Redesigning a nanobody against a Mycobacteroides PE domain-containing protein

A tryptophan near the N terminus of the target, a PE domain-containing protein from Mycobacteroides, lay among aliphatic side chains at one end of the binding site. From there the site ran along a helix bearing both polar and nonpolar residues. All effects on binding were estimated from computed structures, and none was tested by experiment.

Target sequence: MSWRNTASAEAQEALDTLLSTSIDLAVQNLQKSDSFIPFAVTVNAGQEHSLLSGAGEDAKQTIATLERELASQKDDLAAYALAYDTYVAALGSDAIEVRLQHREGAAMTVHAPYSKRGSIVEVGDLIAQSTTRTIW

Starting nanobody: QVQLVESGGGMVQPGGSLRLSCAASGFSISDYSMSWVRRAPGKGPEWVSVITKLFGLTSYADSVEGRFTISRDNAKNTLYLQMNSLKPEDTALYYCARESYSFGKASRYWGQGTQVTVSS

The two are predicted to dock like this:
């Protein structure tokens, strides 16, 4: 990953933590339901983490609301992750999509393909792509 | 070397209680989401409970909610499952698991399990 060569060690650690936490929370919800409501995980300059839970019936509206809330905090945030359920046709799979952005400049989308049998959620290899920055 | 060792299983009558322990070594349990999974005779694995890293959020399968409690002691590096009001259908081999989702891969690490038998 090219961002491993250019991002600071602190930024890499922050993004690693946000990614793993987002997938953990998504999997936790998928164990009890066929989908999950979008949410965000943030870290501020003081290294304090917060969970922004989504609400409502429309995933697109919930994502837009979360993005607006993240933007309103941009002066205080160091990084965020925005997570939601999706389907990736190129993979032929449902996936947890995690959009990650660090104030230093790294911005990426990660797909965690998953399958579910009863309450057991199996997550495949994670696939990351650089993406457009949104709030910085 | 990562190691997870479950203990505290045994035979108990319906309505009884047991406390399972999972001693972890080679890593800090505070850095990972930790879960309990069980495998009843002749059945596939069933997720029981999880406690997340970072926020410490807990969740339970519907079949055990209100009866089981997951917890951890980070200083002892040990995960627990308090099981109350046990039923015959709780009979299973119980495993603790470490969940890891990082760039490039996902993994789940298991212990050897501890047997819980609930019979009248």
């Amino acid at each position: 990953m090219s961002w491993r060569n250019t991002a600071s060690a602190e930024a890499q650690e922050a993004l690693d933590t946000l990614l793993s936490t987002s997938i953990d929370l998504a999997v936790q919800n998928l164990q009890k339901s066929d989908s999950f409501i979008p949410f965000a995980v943030t870290v501020n300059a003081g290294q304090e983490h917060s969970l922004l839970s989504g609400a409502g019936e429309d995933a697109k509206q919930t994502i837009a609301t979360l993005e607006r809330e993240l933007a309103s905090q941009k002066d205080d945030l160091a990084a965020y992750a925005l997570a939601y359920d999706t389907y990736v046709a190129a993979l032929g799979s449902d996936a947890i999509e995690v959009r990650l952005q660090h104030r230093e400049g790294a911005a990426m989308t990660v797909h965690a393909p998953y399958s579910k049998r009863g309450s057991i959620v199996e997550v495949g290899d994670l696939i990351a792509q650089s993406t457009t920055r949104t709030i910085w | 070397q990562v190691q997870l060792v479950e203990s505290g299983g045994g035979m108990v009558q319906p309505g009884g209680s047991l406390r399972l322990s999972c001693a972890a070594s080679g890593f800090s349990i505070s850095d990972y989401s930790m879960s309990w999974v069980r495998r009843a005779p002749g059945k596939g694995p069933e997720w029981v409970s999880v406690i997340t890293k970072l926020f410490g959020l807990t969740s339970y399968a519907d079949s055990v909610e209100g009866r089981f409690t997951i917890s951890r002691d980070n200083a002892k590096n040990t995960l627990y499952l308090q099981m109350n009001s046990l039923k015959p259908e709780d009979t299973a081999l119980y495993y603790c698991a470490r969940e890891s989702y990082s760039f490039g891969k996902a993994s789940r690490y298991w212990g050897q399990g501890t047997q819980v038998t609930v019979s009248s």

Residues were numbered sequentially along each chain, without an antibody scheme. In the starting model, the binder's CDR3 placed Phe103 against target Trp3, its CDR2 covered the helix and a neighboring strand, and its framework met target Gln31, Lys32 and Ile120. Each variant was built from and compared with the best design so far, called the template.

With A106G in CDR3, predicted binding weakened. Binder Ala106 had rested against target Val123, whereas glycine made no stable contact, and binder Phe103 also lost target Asp16 and Leu100. Removing the methyl group may have loosened the loop.

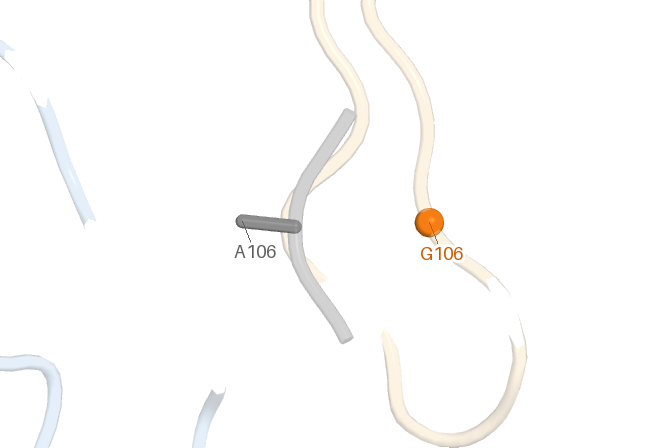
A106G, with the old binder laid onto the new pose and no target residue near enough to draw; close-ups show old side chains in gray, new ones in orange and target residues in blue. Here and below, any dashes link polar atoms that lie close in one sampled model; the description keeps to bonds found in a majority of the models.

When V50P was made in CDR2, binding was predicted to be much poorer. Proline kept valine's contact with target Gln28, and binder Leu57 gained target Leu25, but binder Lys53 and Ala106 lost their packing on target Thr21 and Val123, respectively. Proline lacks an amide hydrogen and may have distorted the strand supporting CDR2.

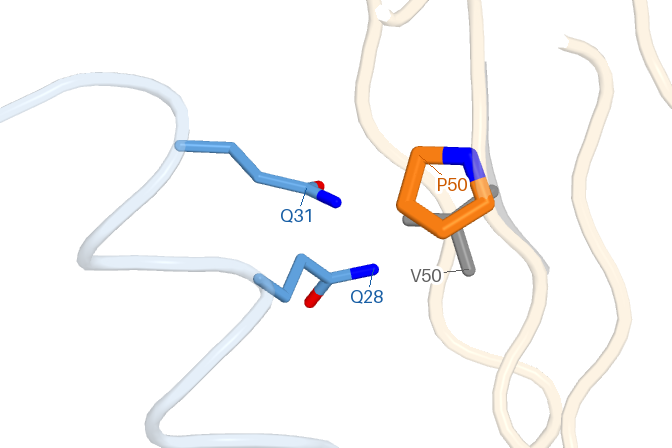
V50P with target Gln28 and Gln31.

Between the template and the S59T/Y101F/S102W/F103M variant, the better predicted binder was the template, by far. In the template, Ser59 of CDR2 met target Gln28, while Tyr101 and Phe103 of CDR3 covered largely nonpolar surfaces and Ser102 hardly engaged. The variant could not be placed reliably, so its contacts were unknown and no single substitution could be blamed.

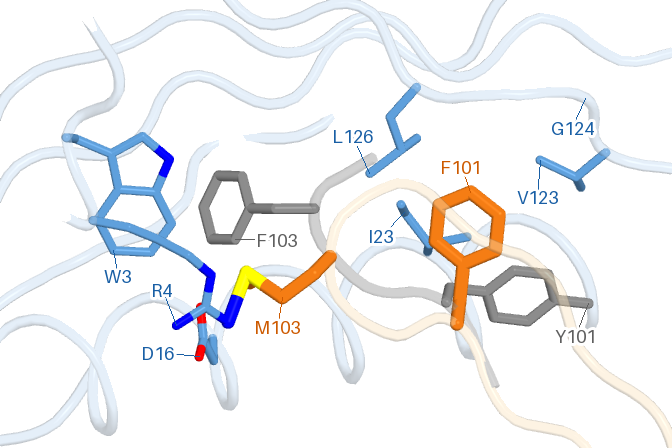
F103M and Y101F with target residues including Trp3, Asp16, Ile23 and Val123.

With V50Q/S59Y/Y101V/R108H, predicted binding weakened sharply. Binder Val50 and Ser59 had touched target Gln28, Tyr101 had lain along the target helix, and Arg108 had formed a salt bridge with target Glu122. No dependable pose emerged, perhaps because several parts of the interface were disturbed together.

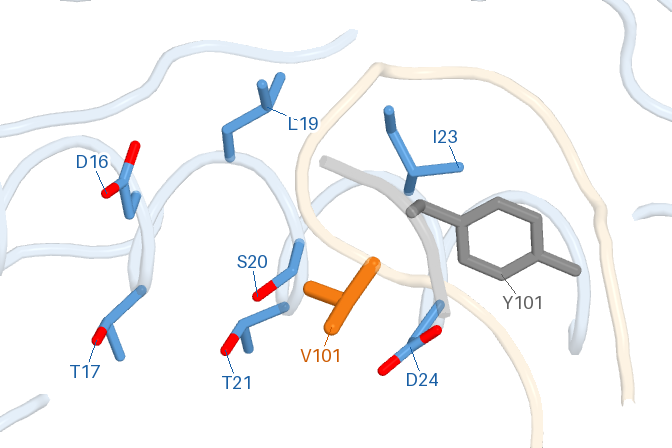
Y101V, laid onto the earlier design's pose, with target residues including Ser20, Ile23 and Asp24.

When S102Y was made in CDR3, binding was expected to be poorer. Serine had only grazed target Leu19 and Leu126, and tyrosine grazed Leu126 alone. The ring added no packing, but these faint contacts did not explain the decline.

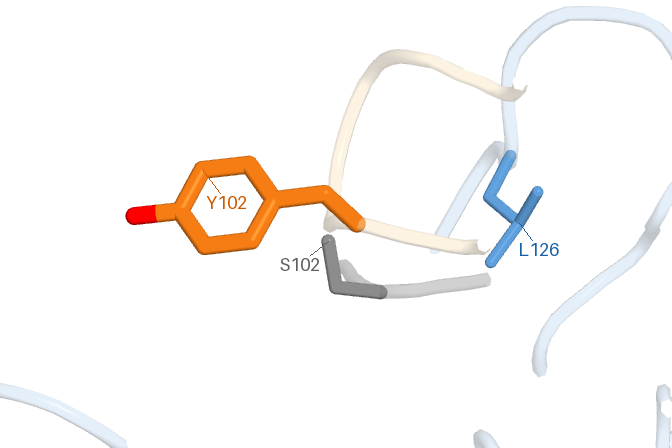
S102Y with target Leu126.

Between the template and L57F/Y101F, the prediction strongly favored the template. Binder Phe57 reached target Leu25 and Leu51 but gave up a backbone hydrogen bond to target Gln28. Binder Phe101 kept target Ile23 and Val123 while losing Asp24 and Val27, and binder Ala106 left target Val123. The tyrosine hydroxyl may have helped seat the ring, although its effect was not isolated.

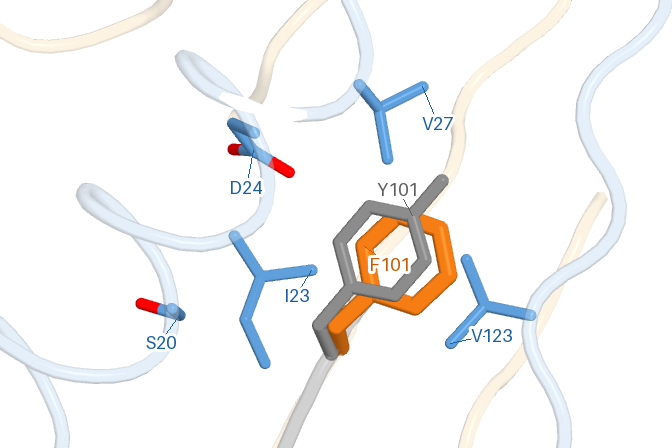
Y101F with target Ser20, Ile23, Asp24, Val27 and Val123.

With S33A in CDR1, predicted binding improved, and this variant became the template. Serine had hydrogen-bonded to target Asp24, whereas alanine simply packed against it. An interfacial hydrogen bond must repay the cost of stripping water from its partners, and this one may not have done so.

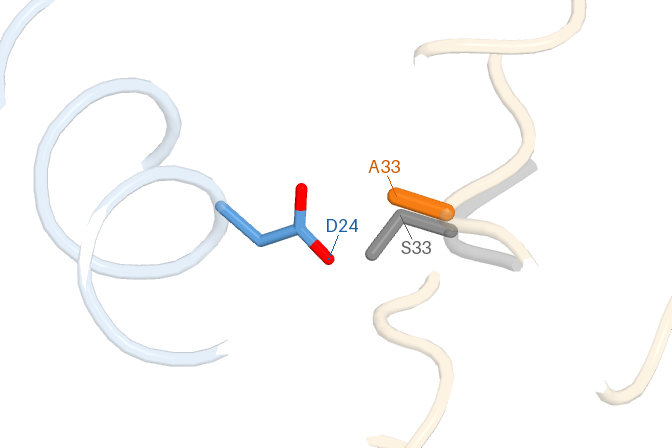
S33A with target Asp24.

When K53R was made in CDR2, modeled binding was much poorer. Lysine had both packed against and hydrogen-bonded to target Ser20, and arginine kept only the hydrogen bond. Since the charge was unchanged, the broader guanidinium group may have fitted less well, though the contacts hardly accounted for so large a loss.

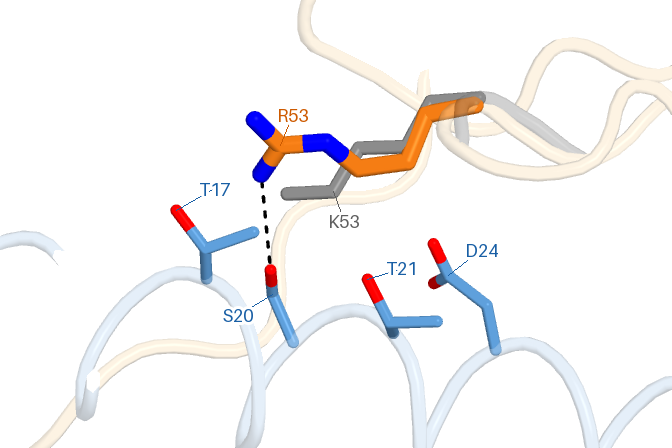
K53R with target Thr17, Ser20, Thr21 and Asp24.

Of the template and K53S/F55M/Y101R/G104Y, the template was by far the better predicted binder. The variant gave up the lysine at target Ser20, the Phe55 ring at target Leu25, Val41 and Leu51, and the Tyr101 ring at target Ile23 and Val27. It also enlarged binder Gly104, which had skimmed target Asp125 and Leu126. Its pose was too uncertain to reveal new contacts.

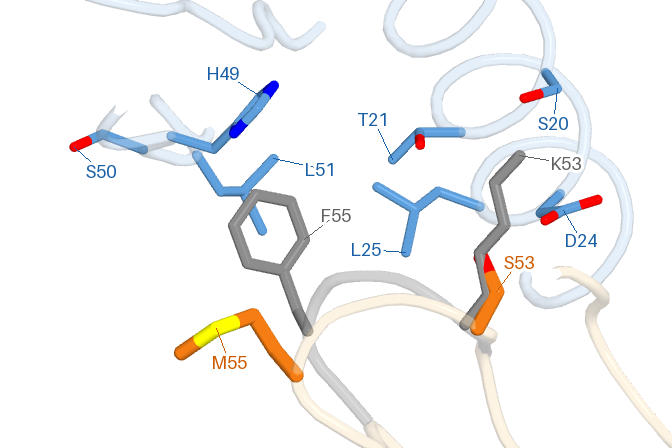
F55M and K53S, laid onto the earlier design's pose, with target residues including Ser20, Leu25, His49 and Leu51.

With T52S/K53Y/L57M/S102I, computed binding weakened greatly. Binder Tyr53 lost the hydrogen bond to target Ser20, while Met57 added packing on target Leu51. Binder Ser52 remained marginal, and Ile102 found no lasting partner. The pose shifted and binder Phe103 lost target Trp3, Asp16 and Leu19, suggesting that the disturbance spread beyond the substituted positions.

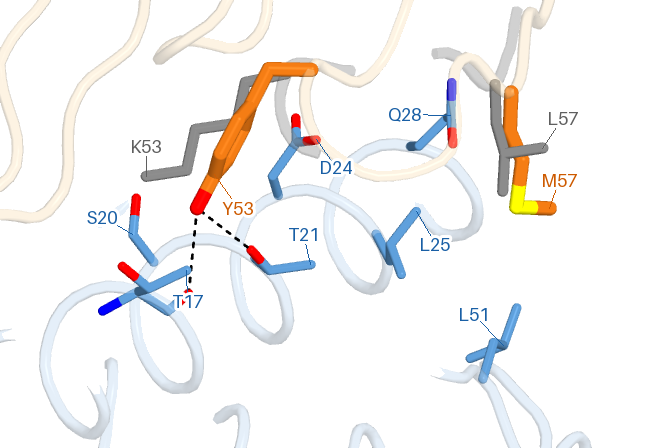
K53Y and L57M with target residues including Ser20, Thr21, Gln28 and Leu51.

When T52L/K105R was made, binding was predicted to be better, and both substitutions entered the template. In CDR2, Leu52 packed against target Asp24 and Leu25, which threonine had only brushed. In CDR3, Arg105 stayed as peripheral as lysine. The added packing was the likelier, though unisolated, cause. It came as binder Phe55 lost target Thr21 and Leu25, and binder Leu57 lost its backbone hydrogen bond to target Gln28.

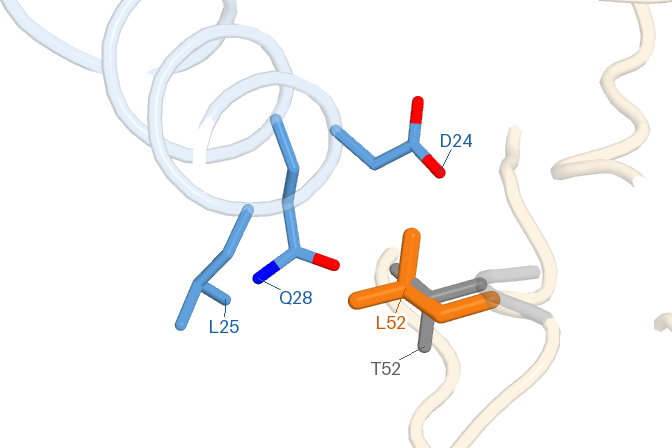
T52L with target Asp24, Leu25 and Gln28.

Between the template and S28T, neither was predicted to bind better, and the template was kept. This CDR1 position made no persistent target contact as serine or threonine, so the extra methyl group apparently had nothing to act on.

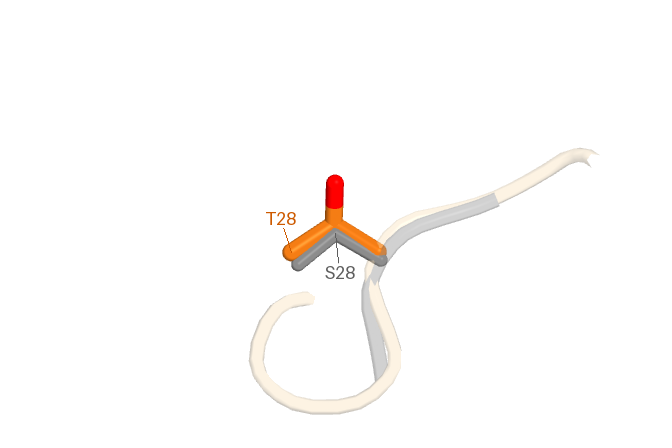
S28T, with no target residue near enough to draw.

With S102Y, now on the updated template, predicted binding weakened again. Tyrosine, like serine, merely brushed target Leu19 and Leu126, and binder Trp47 gained a hydrogen bond to target Gln31. The contacts again offered no explanation, but the penalty had now appeared in two backgrounds.

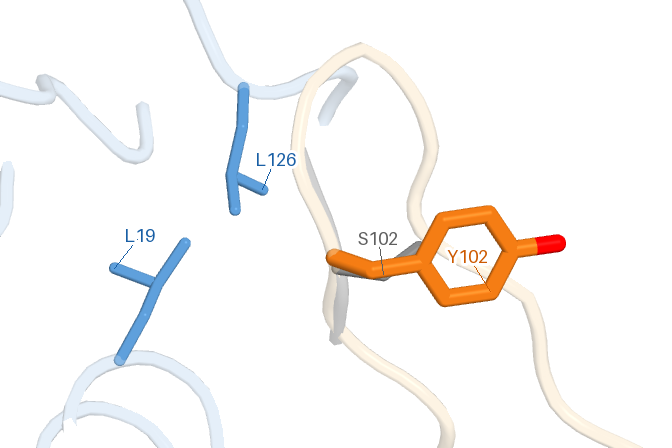
S102Y with target Leu19 and Leu126.

When A33S/L52Y/L54I/S100A was made, binding was expected to be much poorer. Binder Ser33 recovered its hydrogen bond to target Asp24, Tyr52 added target Gln28, Ile54 lost target Thr21, and Ala100 stayed out of contact. Binder Gly104 gained a backbone hydrogen bond with target Leu126. The gains were perhaps outweighed elsewhere, for binder Asp62 lost its salt bridge to target Lys32, and binder Trp47 and Tyr101 lost packing on target Ser119 and Val27, respectively.

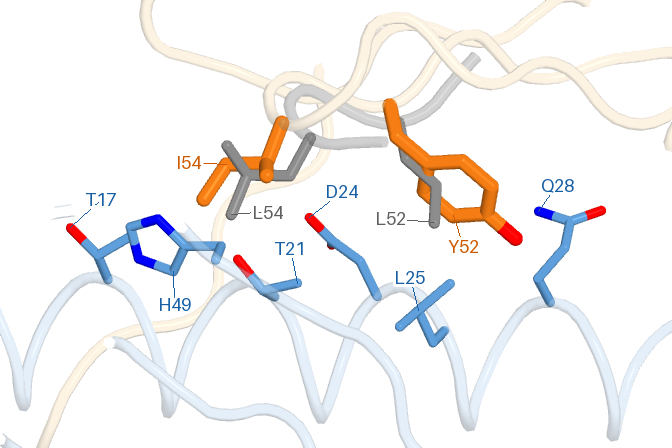
L52Y and L54I with target residues including Thr21, Leu25, Gln28 and His49.

Of the template and L54N/Y101K, the template was the far better predicted binder. Binder Leu54 had lain against target Thr21 and His49, and binder Tyr101 against target Ile23, Asp24, Val27 and Val123. More polar replacements plausibly suited this packing poorly, but the variant gave no trustworthy pose in which to check.

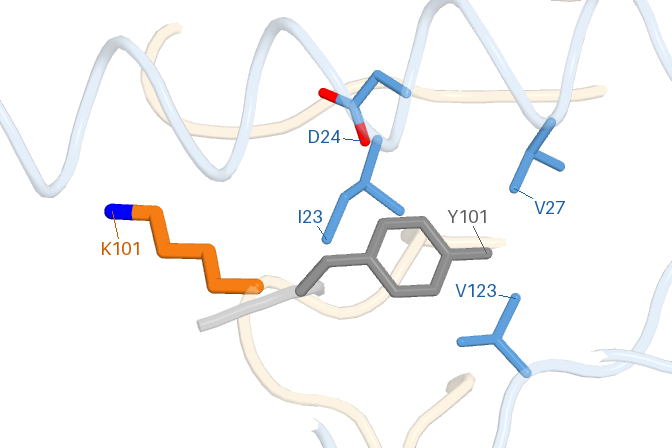
Y101K, laid onto the earlier design's pose, with target Ile23, Asp24, Val27 and Val123.

With S28T/K53R/F103Y/R108Y, predicted binding fell steeply. Binder Tyr103 hydrogen-bonded to target Asp16 and reached target Met1 and Arg4, but left target Leu100. At binder position 108, the hydrogen bond moved from the backbone of target Val121 to that of Val123, and binder Val37 and Ala106 lost their packing. Binder Thr28 made no contact, and Arg53 lost the bond to target Ser20. K53R had been very costly alone, so neither tyrosine could be judged separately.

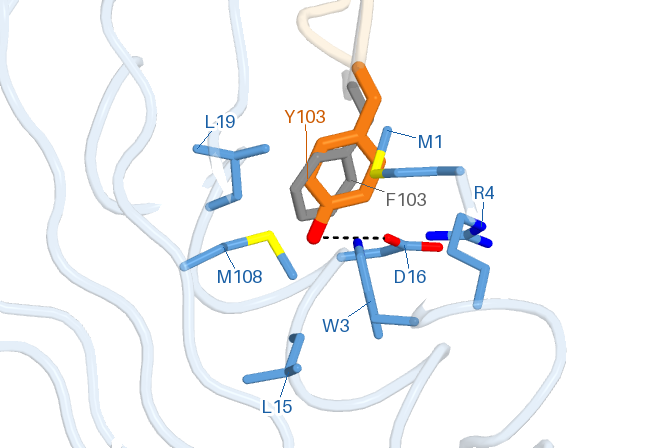
F103Y with target residues including Met1, Trp3, Arg4 and Asp16.

When V50S/E99V/S100A/A106V was made, modeled binding was better, and all four substitutions were carried forward. Binder Ser50 replaced valine's packing on target Gln28 with hydrogen bonding, well suited to an amide. Nearby, binder Leu52 gained target Gln28, Leu57 gained target Leu25, and Trp47 bonded to target Gln31. In CDR3, Val99 removed a negative charge near target Asp24, possibly easing repulsion, while Ala100 made no contact and Val106 only skimmed target Val123, where alanine had packed. Binder Val37 lost target Ile120, and Arg108 lost its bond to target Val121. The credit belonged to the set as a whole.

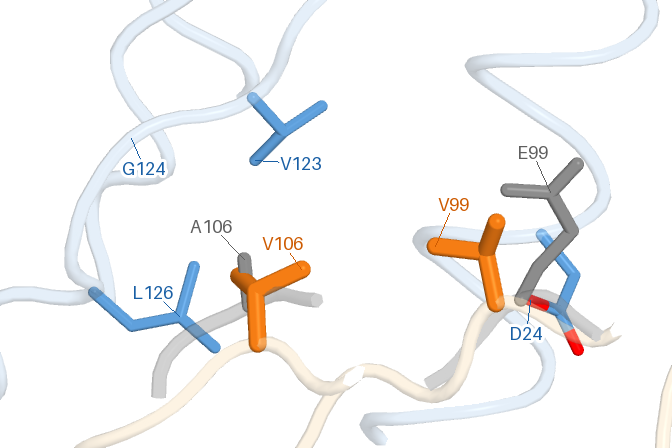
A106V and E99V with target Asp24, Val123, Gly124 and Leu126.

Between the template and L57Y/Y101I/F103W/G104M, the better predicted binder was the template. Binder Trp103 hydrogen-bonded to target Asp16 and reached target Leu15 and Ala128, and Val106 gained target Leu126. However, binder Ile101 held only target Ser20 and Ile23, giving up Asp24, Val27 and Val123. Binder Tyr57 traded target Leu25 for Leu51, binder Met104 stayed peripheral, and binder Ser50 lost a hydrogen bond to target Gln28. The shorter reach at position 101 may have contributed to the decline.

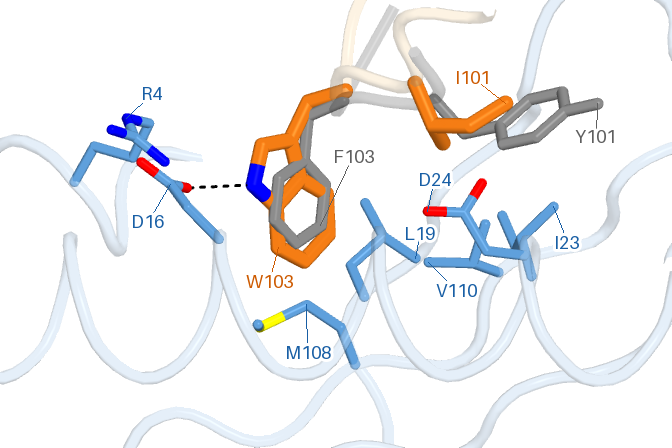
F103W and Y101I with target residues including Asp16, Leu19, Ile23 and Met108.

The best design overall carried S33A/V50S/T52L/E99V/S100A/K105R/A106V. It was predicted to bind far better than the starting nanobody, and its interface was modeled with confidence.

Final nanobody: QVQLVESGGGMVQPGGSLRLSCAASGFSISDYAMSWVRRAPGKGPEWVSSILKLFGLTSYADSVEGRFTISRDNAKNTLYLQMNSLKPEDTALYYCARVAYSFGRVSRYWGQGTQVTVSS

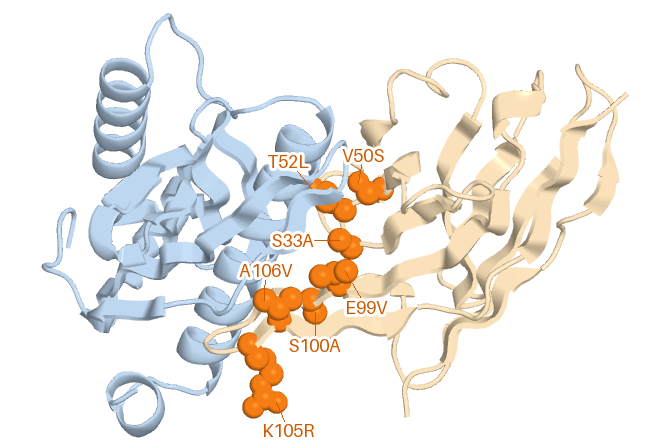
The whole final complex, with the target in pale blue, the binder in pale orange and side chains that differ from the start as orange spheres.

The predictions favored a binder with aromatic anchors in CDR3: Phe103 against target Trp3, Leu19, Leu100, Met108 and Val110, and Tyr101 spanning target Ile23, Asp24, Val27 and Val123. Every variant that replaced either fared worse, although always with other substitutions present. In CDR2, they favored Lys53 at target Ser20, nonpolar side chains at 52, 54, 55 and 57 over the helix and adjacent strand, and, as part of a set, a small hydrogen-bonding residue at 50 facing target Gln28. Alanine was preferred to serine at binder position 33. The framework completed the modeled interface, with Pro45 on target Ile120, Trp47 on target Gln31, and the acidic Asp62 and Glu65 paired with target Lys32.

The clearest binder changes to avoid, each predicted to be harmful alone, were proline at 50, arginine at 53, tyrosine at 102 and glycine at 106. On the whole, the models favored keeping the aromatic anchors and refining the smaller side chains around target Asp24, Leu25 and Gln28.